Interviewer: The target is a toxin from Eubacteriales, possibly a single domain: MINKYLEKIKKHITDKGFDFAGGREKNARFMREHGFNIDDITDILLDLNKEHYLDGPQKDHNKKLEGDVWKFKYDLELDTDLNILIYIKVRYNPPNELVCISFHEDEMYI

The starting design is an 86-residue minibinder: QDLADVERLERAEERIRRVLRERGSLSGREADKLVRSYRFLFRRALRAYRRGEVRPSDREDYRRRIERSVEFKSRVFGGDWRAFFL

Co-folded model of the target and the binder:
């Protein structure tokens, strides 16, 4: 189930790219703090699998936005004692729209 | 803390050397993940240096270790290494 949608999302990324909500403060801060660029986001999105799946499909809280929202947690292991746990939220509205809404450190140790 | 970033960088370089020694190339998915991690570690280390986050007593040692890392990248990834790592 999720693998089928991830294949479609990854194909969309490869064929058309995606939009990134880089103006959202959590996203912007995270990108600056770690020195990430769009290519880094692309690499991580293309490495997603079912083990990263957190939630979805869901409708966006903003009812004017079309498509389904999918959520992931990605554990970027940089070294034995250094991991970055990344919360990822995308909205996928095929065939034209894929938006990475959230790409920031998961603050939810809650 | 001050030297941890360059120490992590050097450990990643040793892992890359091992792959090259054992396989003769950096081709394949596992090598791609290793090189991606190495890119993030380098950017992290370089950023800390540029922002003045390295203790003054460690700055010269830290700088030299970054320079050795640059030399490693030039040797292993070739003359256009900056496009990928920066």
């Amino acid at each position: 189930m999720i693998n089928k949608y991830l294949e479609k999302i990854k194909k969309h990324i490869t064929d058309k790219g995606f939009d990134f909500a880089g103006g959202r403060e959590k996203n912007a801060r995270f990108m600056r703090e770690h020195g990430f660029n769009i290519d880094d986001i692309t690499d991580i999105l293309l490495d997603l699998n079912k083990e990263h799946y957190l939630d979805g499909p869901q409708k966006d809280h903003n009812k004017k936005l079309e498509g389904d929202v999918w959520k992931f947690k990605y554990d970027l292991e940089l070294d034995t004692d250094l991991n970055i746990l990344i919360y990822i939220k995308v909205r996928y509205n095929p065939p034209n729209e894929l938006v990475c809404i959230s790409f920031h450190e998961d603050e939810m140790y809650i | 803390q001050d030297l941890a970033d360059v120490e992590r960088l050097e450990r990643a370089e040793e892992r890359i050397r091992r792959v090259l020694r054992e396989r003769g190339s950096l081709s394949g998915r596992e090598a791609d993940k290793l090189v991606r991690s190495y890119r993030f570690l380098f950017r992290r280390a370089l950023r800390a240096y540029r922002r003045g986050e390295v203790r003054p007593s460690d700055r010269e040692d830290y700088r030299r270790r970054i320079e050795r890392s640059v030399e490693f990248k030039s040797r292993v990834f070739g003359g256009d290494w900056r496009a990928f790592f920066l």

How does it sit?

Designer: Mainly on its second helix. Binder Phe40 and Leu41 meet a hydrophobic patch around target Leu78, while arginines reach target Asp40, Asp43 and Asp47. First-helix arginines pair with target loop residues Asp79 and Asp81. All structures and outcomes here are computed, not measured.

Interviewer: Binder Ser37 hydrogen-bonds to target Glu77's backbone, and Phe40 lies on that patch. Do Ser37 to Gln and Phe40 to Arg push predicted affinity up or down?

Designer: Neither, it seems, so the starting design stays. Gln37 bonds to target Leu78's backbone instead. Arg40 keeps much of the packing and pairs with target Asp40, perhaps compensating for the lost ring.

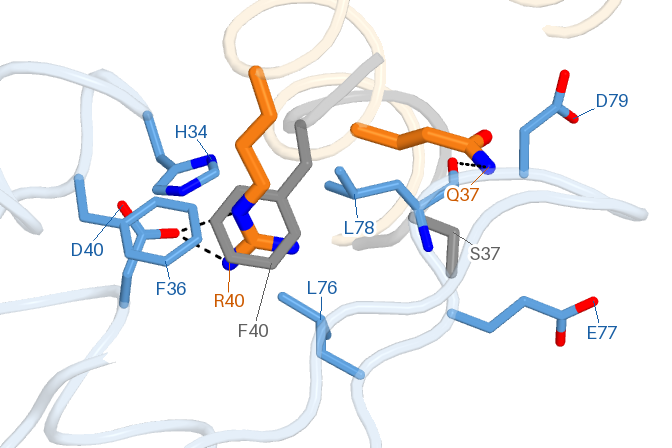
Ser37 to Gln and Phe40 to Arg, with old side chains gray, new ones orange, and target residues, including Asp40 and Leu78, blue. The close-ups each come from a single predicted structure, whose polar contacts are dashed; a bond that most other predictions lack is treated as absent in the text.

Interviewer: Binder Arg44 rests against target Leu82. Is a variant with Arg44 to Ala and Phe40 to Leu modelled as tighter or looser?

Designer: About the same, and it isn't kept. Ala44 loses contact, while Leu40 touches target Gly35, Phe36 and Leu78, apparently enough in this pose.

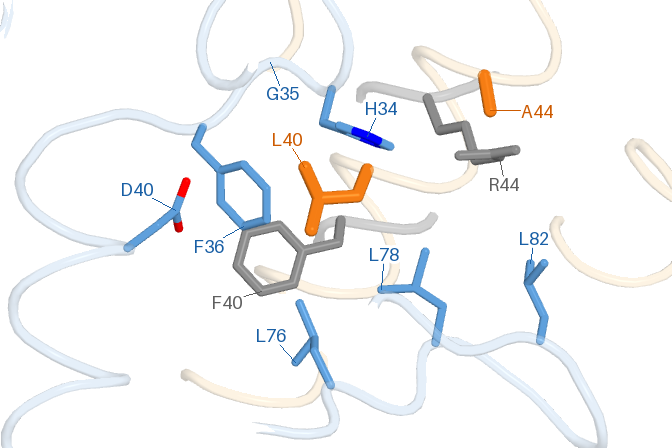
Phe40 to Leu and Arg44 to Ala, near target Phe36, Leu78 and Leu82.

Interviewer: Binder Arg36 pairs with target Asp47 and hydrogen-bonds to target Tyr74. Does Arg36 to Phe cost any predicted binding?

Designer: No, it gains a great deal and becomes the working design. The ring lies against target Asp43 and Asp47, while binder Arg43 and Arg47 gain salt bridges. It may seat the helix better.

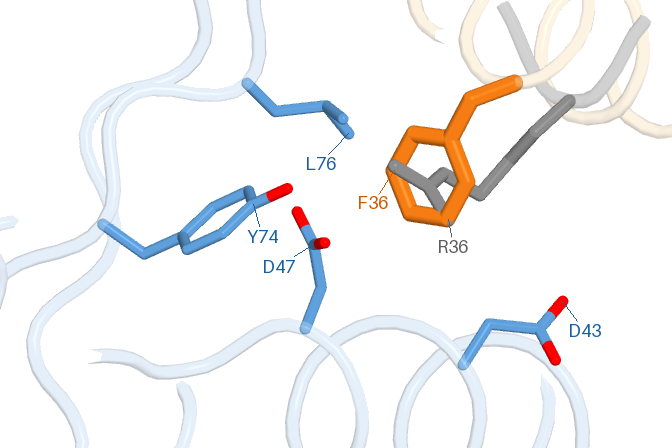
Arg36 to Phe, near target Asp43, Asp47 and Tyr74.

Interviewer: Binder Arg47 now engages target Gly35, Asn37 and Asp40, and Arg44 still meets target Leu82. Which way do Arg44 to Gln and Arg47 to Tyr move expected affinity?

Designer: Far down, with no reliable pose. Losing Arg47's polar contacts may matter, but the replacements aren't separated.

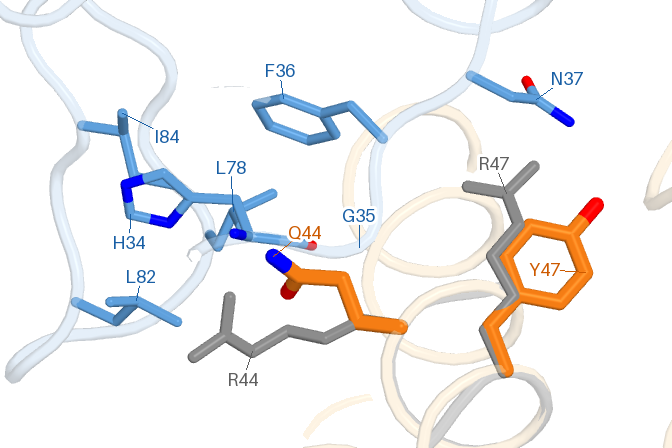
Arg44 to Gln and Arg47 to Tyr, overlaid on the earlier pose near target Asn37 and Leu82.

Interviewer: Binder Phe36 lies against the aspartates, and Arg51 grazes target Arg32. With Phe36 to Arg and Arg51 to Asn, is the prediction tighter or looser?

Designer: Looser. Arg36 regains its polar contacts and Asn51 makes no lasting contact. Binder Arg43 and Arg47 lose their new salt bridges, which may explain the drop.

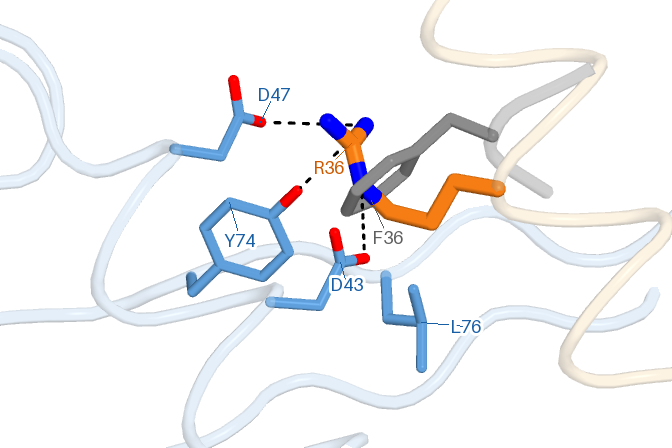
Phe36 to Arg, near target Asp43, Asp47 and Tyr74.

Interviewer: Binder Ser37 touches target Leu78, while Ala45 has no steady partner. Do Ser37 to Asn and Ala45 to Val sacrifice modelled binding?

Designer: No, it improves, and both join the working design. Asn37 bonds to target Glu77's backbone, and Val45 stays off the target. The pose shifts, bringing binder Arg29 and Lys33 onto target Asp47. That probably helps, though either replacement could be responsible.

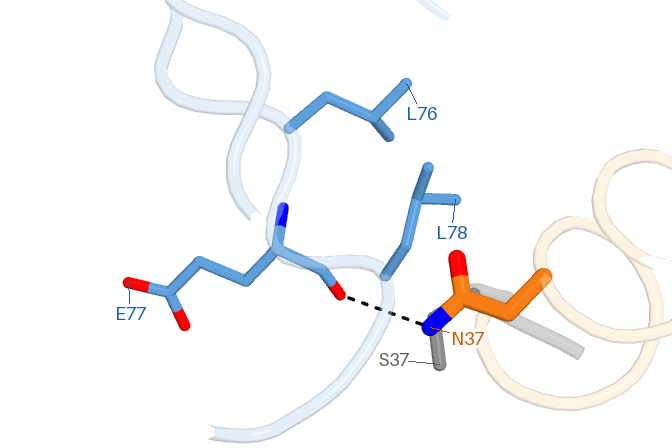
Ser37 to Asn, near target Glu77 and Leu78.

Interviewer: Binder Arg8 pairs with target Asp81, and Phe40 now nestles among target His34, Phe36, Leu78 and Ile84. Do Arg8 to Glu and Phe40 to Leu raise or lower predicted affinity?

Designer: They lower it sharply, leaving no dependable pose. Glutamate may repel the acidic loop, and leucine may underfill the ring's new site.

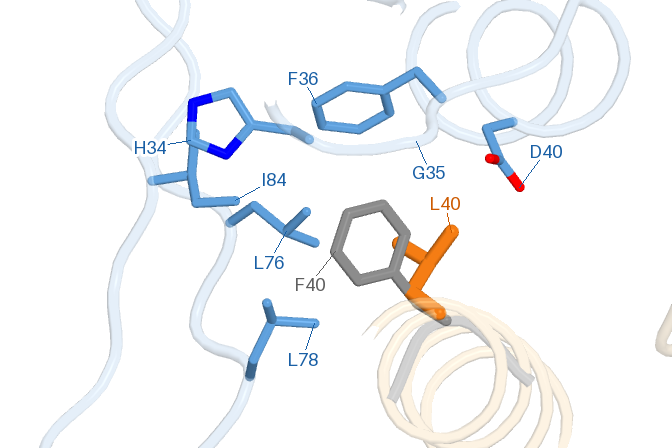
Phe40 to Leu, overlaid on the earlier pose near target His34, Phe36 and Ile84.

Interviewer: Binder Asp5 brushes target Leu82, and Arg11 pairs with target Asp79. Should we expect tighter or looser binding from Asp5 to Gly with Arg11 to Phe?

Designer: Much looser, and the placement is uncertain. Phenylalanine cannot keep the salt bridge, and glycine may destabilize the first helix.

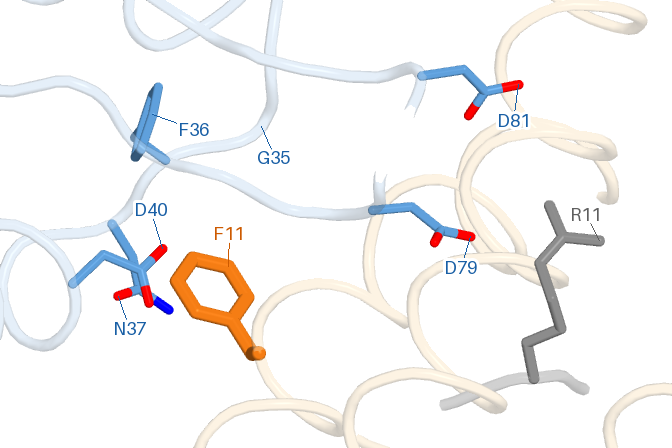
Arg11 to Phe, overlaid on the earlier pose with target Asp79 and Asp81.

Interviewer: Does Phe40 to Arg alone, in that hydrophobic site, cost predicted binding?

Designer: Yes, heavily, and no convincing pose emerges. Arginine is tolerated alongside Gln37 in the starting design, so the shifted site may be less hospitable to charge.

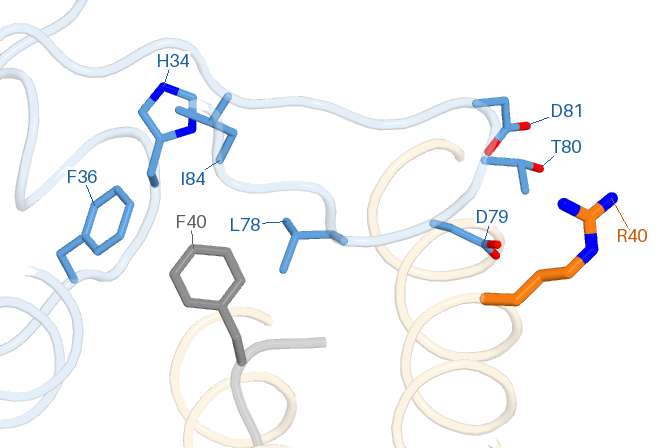
Phe40 to Arg, overlaid on the earlier pose near target Phe36, Leu78 and Ile84.

Interviewer: Binder Leu41 only skims target Leu78 and Leu82. Does Leu41 to Ile send computed affinity up or down?

Designer: Far down, without a trustworthy pose. Such light contacts don't explain it, though isoleucine's branching near the backbone may suit this helix poorly.

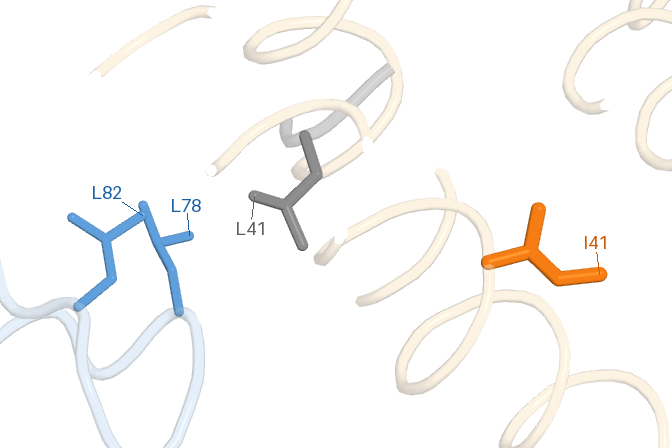
Leu41 to Ile, overlaid on the earlier pose near target Leu78 and Leu82.

Interviewer: Binder Arg59, in the third helix, and Asp80, in a loop, have no regular target contact. Is Arg59 to Glu with Asp80 to Gly modelled as tighter or looser?

Designer: Tighter, and both enter the working design. Neither new residue engages the target, and binder Arg44 leaves target Leu82, so the contacts don't explain the gain.

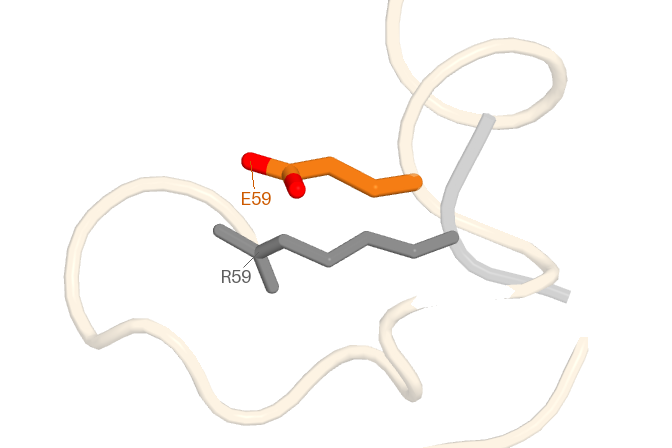
Arg59 to Glu, with no target residue close enough to draw.

Interviewer: Binder Arg39 pairs with target Asp43, and Asp5 still grazes target Leu82. Is there a predicted binding cost to Asp5 to Leu with Arg39 to His?

Designer: Yes, a large one. Neither new residue holds a contact, and the pose shifts, parting binder Arg29 and Lys33 from target Asp47. Shorter, mostly neutral histidine probably cannot replace the salt bridge.

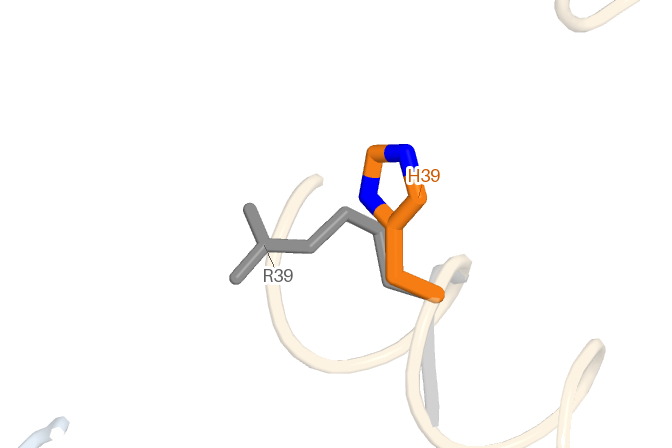
Arg39 to His, with the old binder overlaid on the new pose and no target residue nearby.

Interviewer: Binder Phe36 now contacts target Asp40, Asp43, Ile44 and Leu76. Where does Phe36 to Arg alone take expected affinity?

Designer: Far down. Arg36 only hydrogen-bonds to target Tyr74, suggesting that packing matters more here than positive charge.

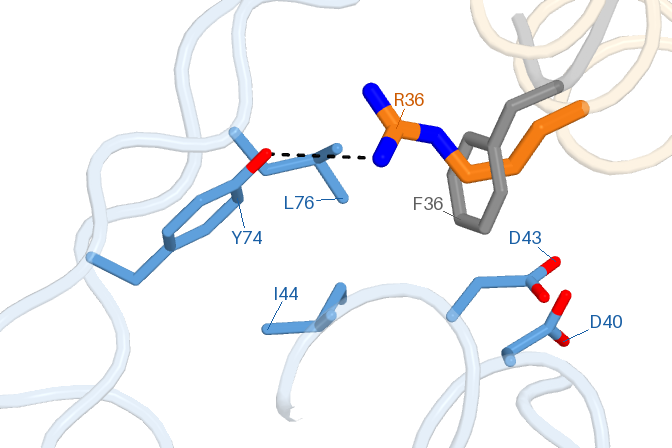
Phe36 to Arg, near target Ile44, Tyr74 and Leu76.

Interviewer: And Phe36 to Tyr, in the same site: tighter or looser in the predictions?

Designer: Much looser. Tyr36 hydrogen-bonds to target Asp40 but loses target Ile44. The hydroxyl may keep the ring from settling in.

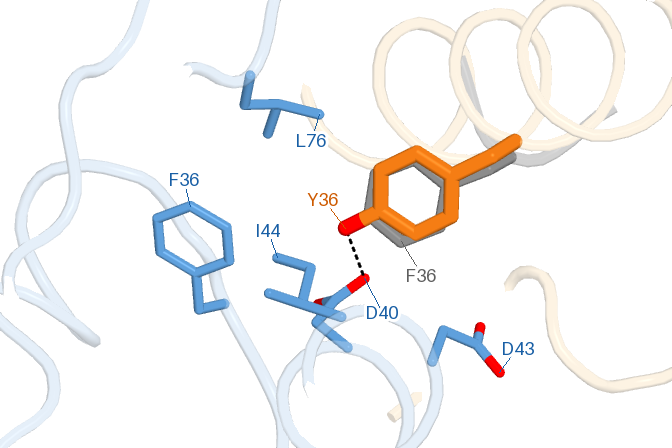
Phe36 to Tyr, near target Asp40, Ile44 and Leu76.

Interviewer: Binder Arg15 pairs with target Asp79, and Lys33 with target Asp47. Do Arg15 to Asp and Lys33 to Glu cost modelled binding?

Designer: Yes, a great deal, with no credible pose. Both reversals would put acid against acid, so repulsion is likely.

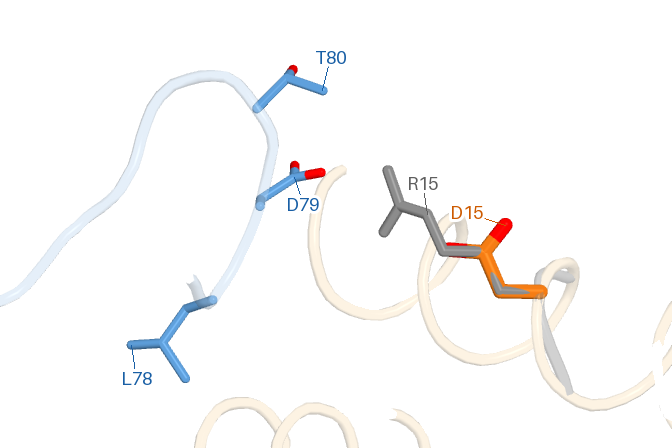
Arg15 to Asp, overlaid on the earlier pose near target Asp79.

Interviewer: Binder Arg29 and Lys33 share target Asp47. Do Arg29 to Gln and Lys33 to His push predicted affinity up or down?

Designer: Steeply down. Gln29 loses contact, His33 just brushes target Glu77, and binder Phe36 slips off target Ile44 as the pose moves. Those salt bridges may hold the helix in register.

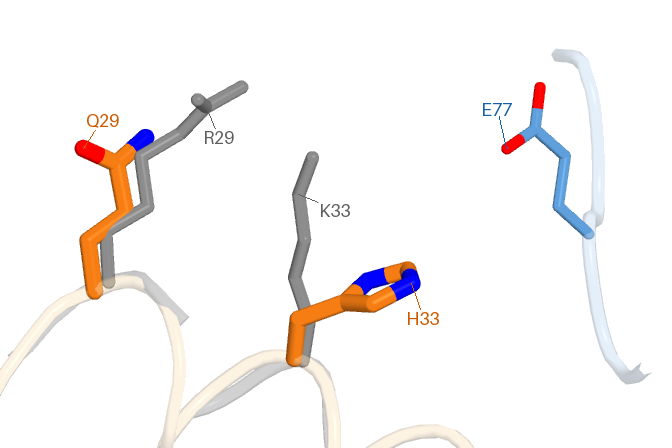
Arg29 to Gln and Lys33 to His near target Glu77, with the old binder overlaid on the new pose.

Interviewer: Binder Arg43 pairs with target Asp40. Is the Arg43 to Met variant computed to be tighter or looser?

Designer: Far looser. Met43 finds no steady partner, the binder shifts, and its salt bridges to target Asp47 disappear. A long side chain without charge seems insufficient.

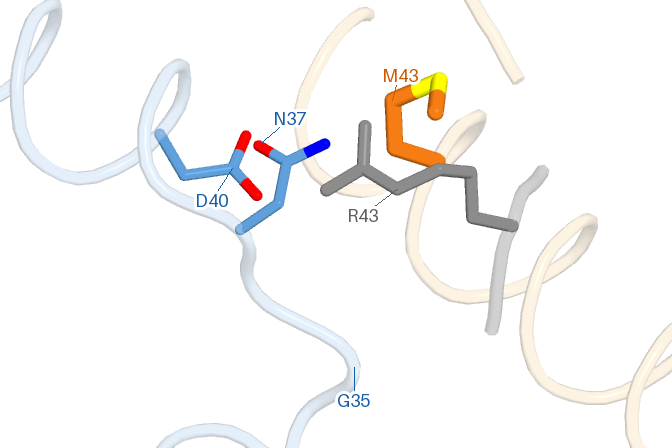
Arg43 to Met, near target Gly35, Asn37 and Asp40.

Interviewer: Which design comes out best overall?

Designer: The one carrying Arg36 to Phe, Ser37 to Asn, Ala45 to Val, Arg59 to Glu and Asp80 to Gly. It has a confidently modelled interface and is predicted to bind far better than the start: QDLADVERLERAEERIRRVLRERGSLSGREADKLVFNYRFLFRRVLRAYRRGEVRPSDEEDYRRRIERSVEFKSRVFGGGWRAFFL

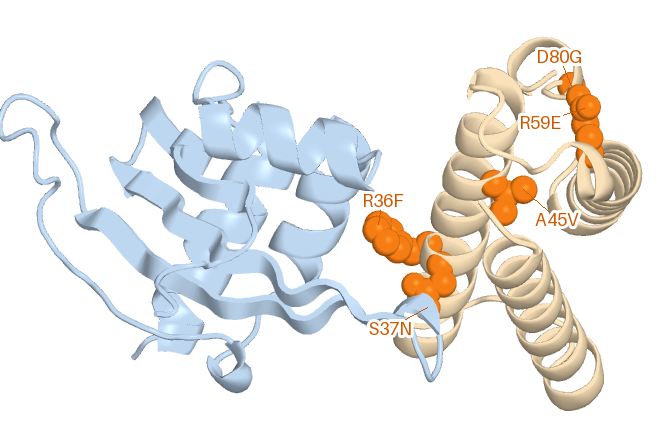
The final complex, target pale blue and binder pale orange, with side chains that differ from the start as orange spheres.

Interviewer: What does this target want from a binder?

Designer: The predictions favor a hydrophobic centre edged with positive charge. Binder position 36 prefers phenylalanine against target Ile44 and Leu76, the only gain traced to a single replacement. Binder Phe40 covers target Phe36, Leu78 and Ile84, with leucine preferred beside it at 41, while Asn37 bonds to the target strand's backbone.

Around that centre, they favor basic binder residues: 8, 11 and 15 for target Asp79 and Asp81, 29 and 33 for target Asp47, and 39 and 43 for target Asp43 and Asp40. Only Arg43 is examined alone, so the others are less certain.

In the final pose, the predictions argue against neutralizing or reversing those charges, and against arginine or tyrosine at binder position 36, arginine at 40 and isoleucine at 41.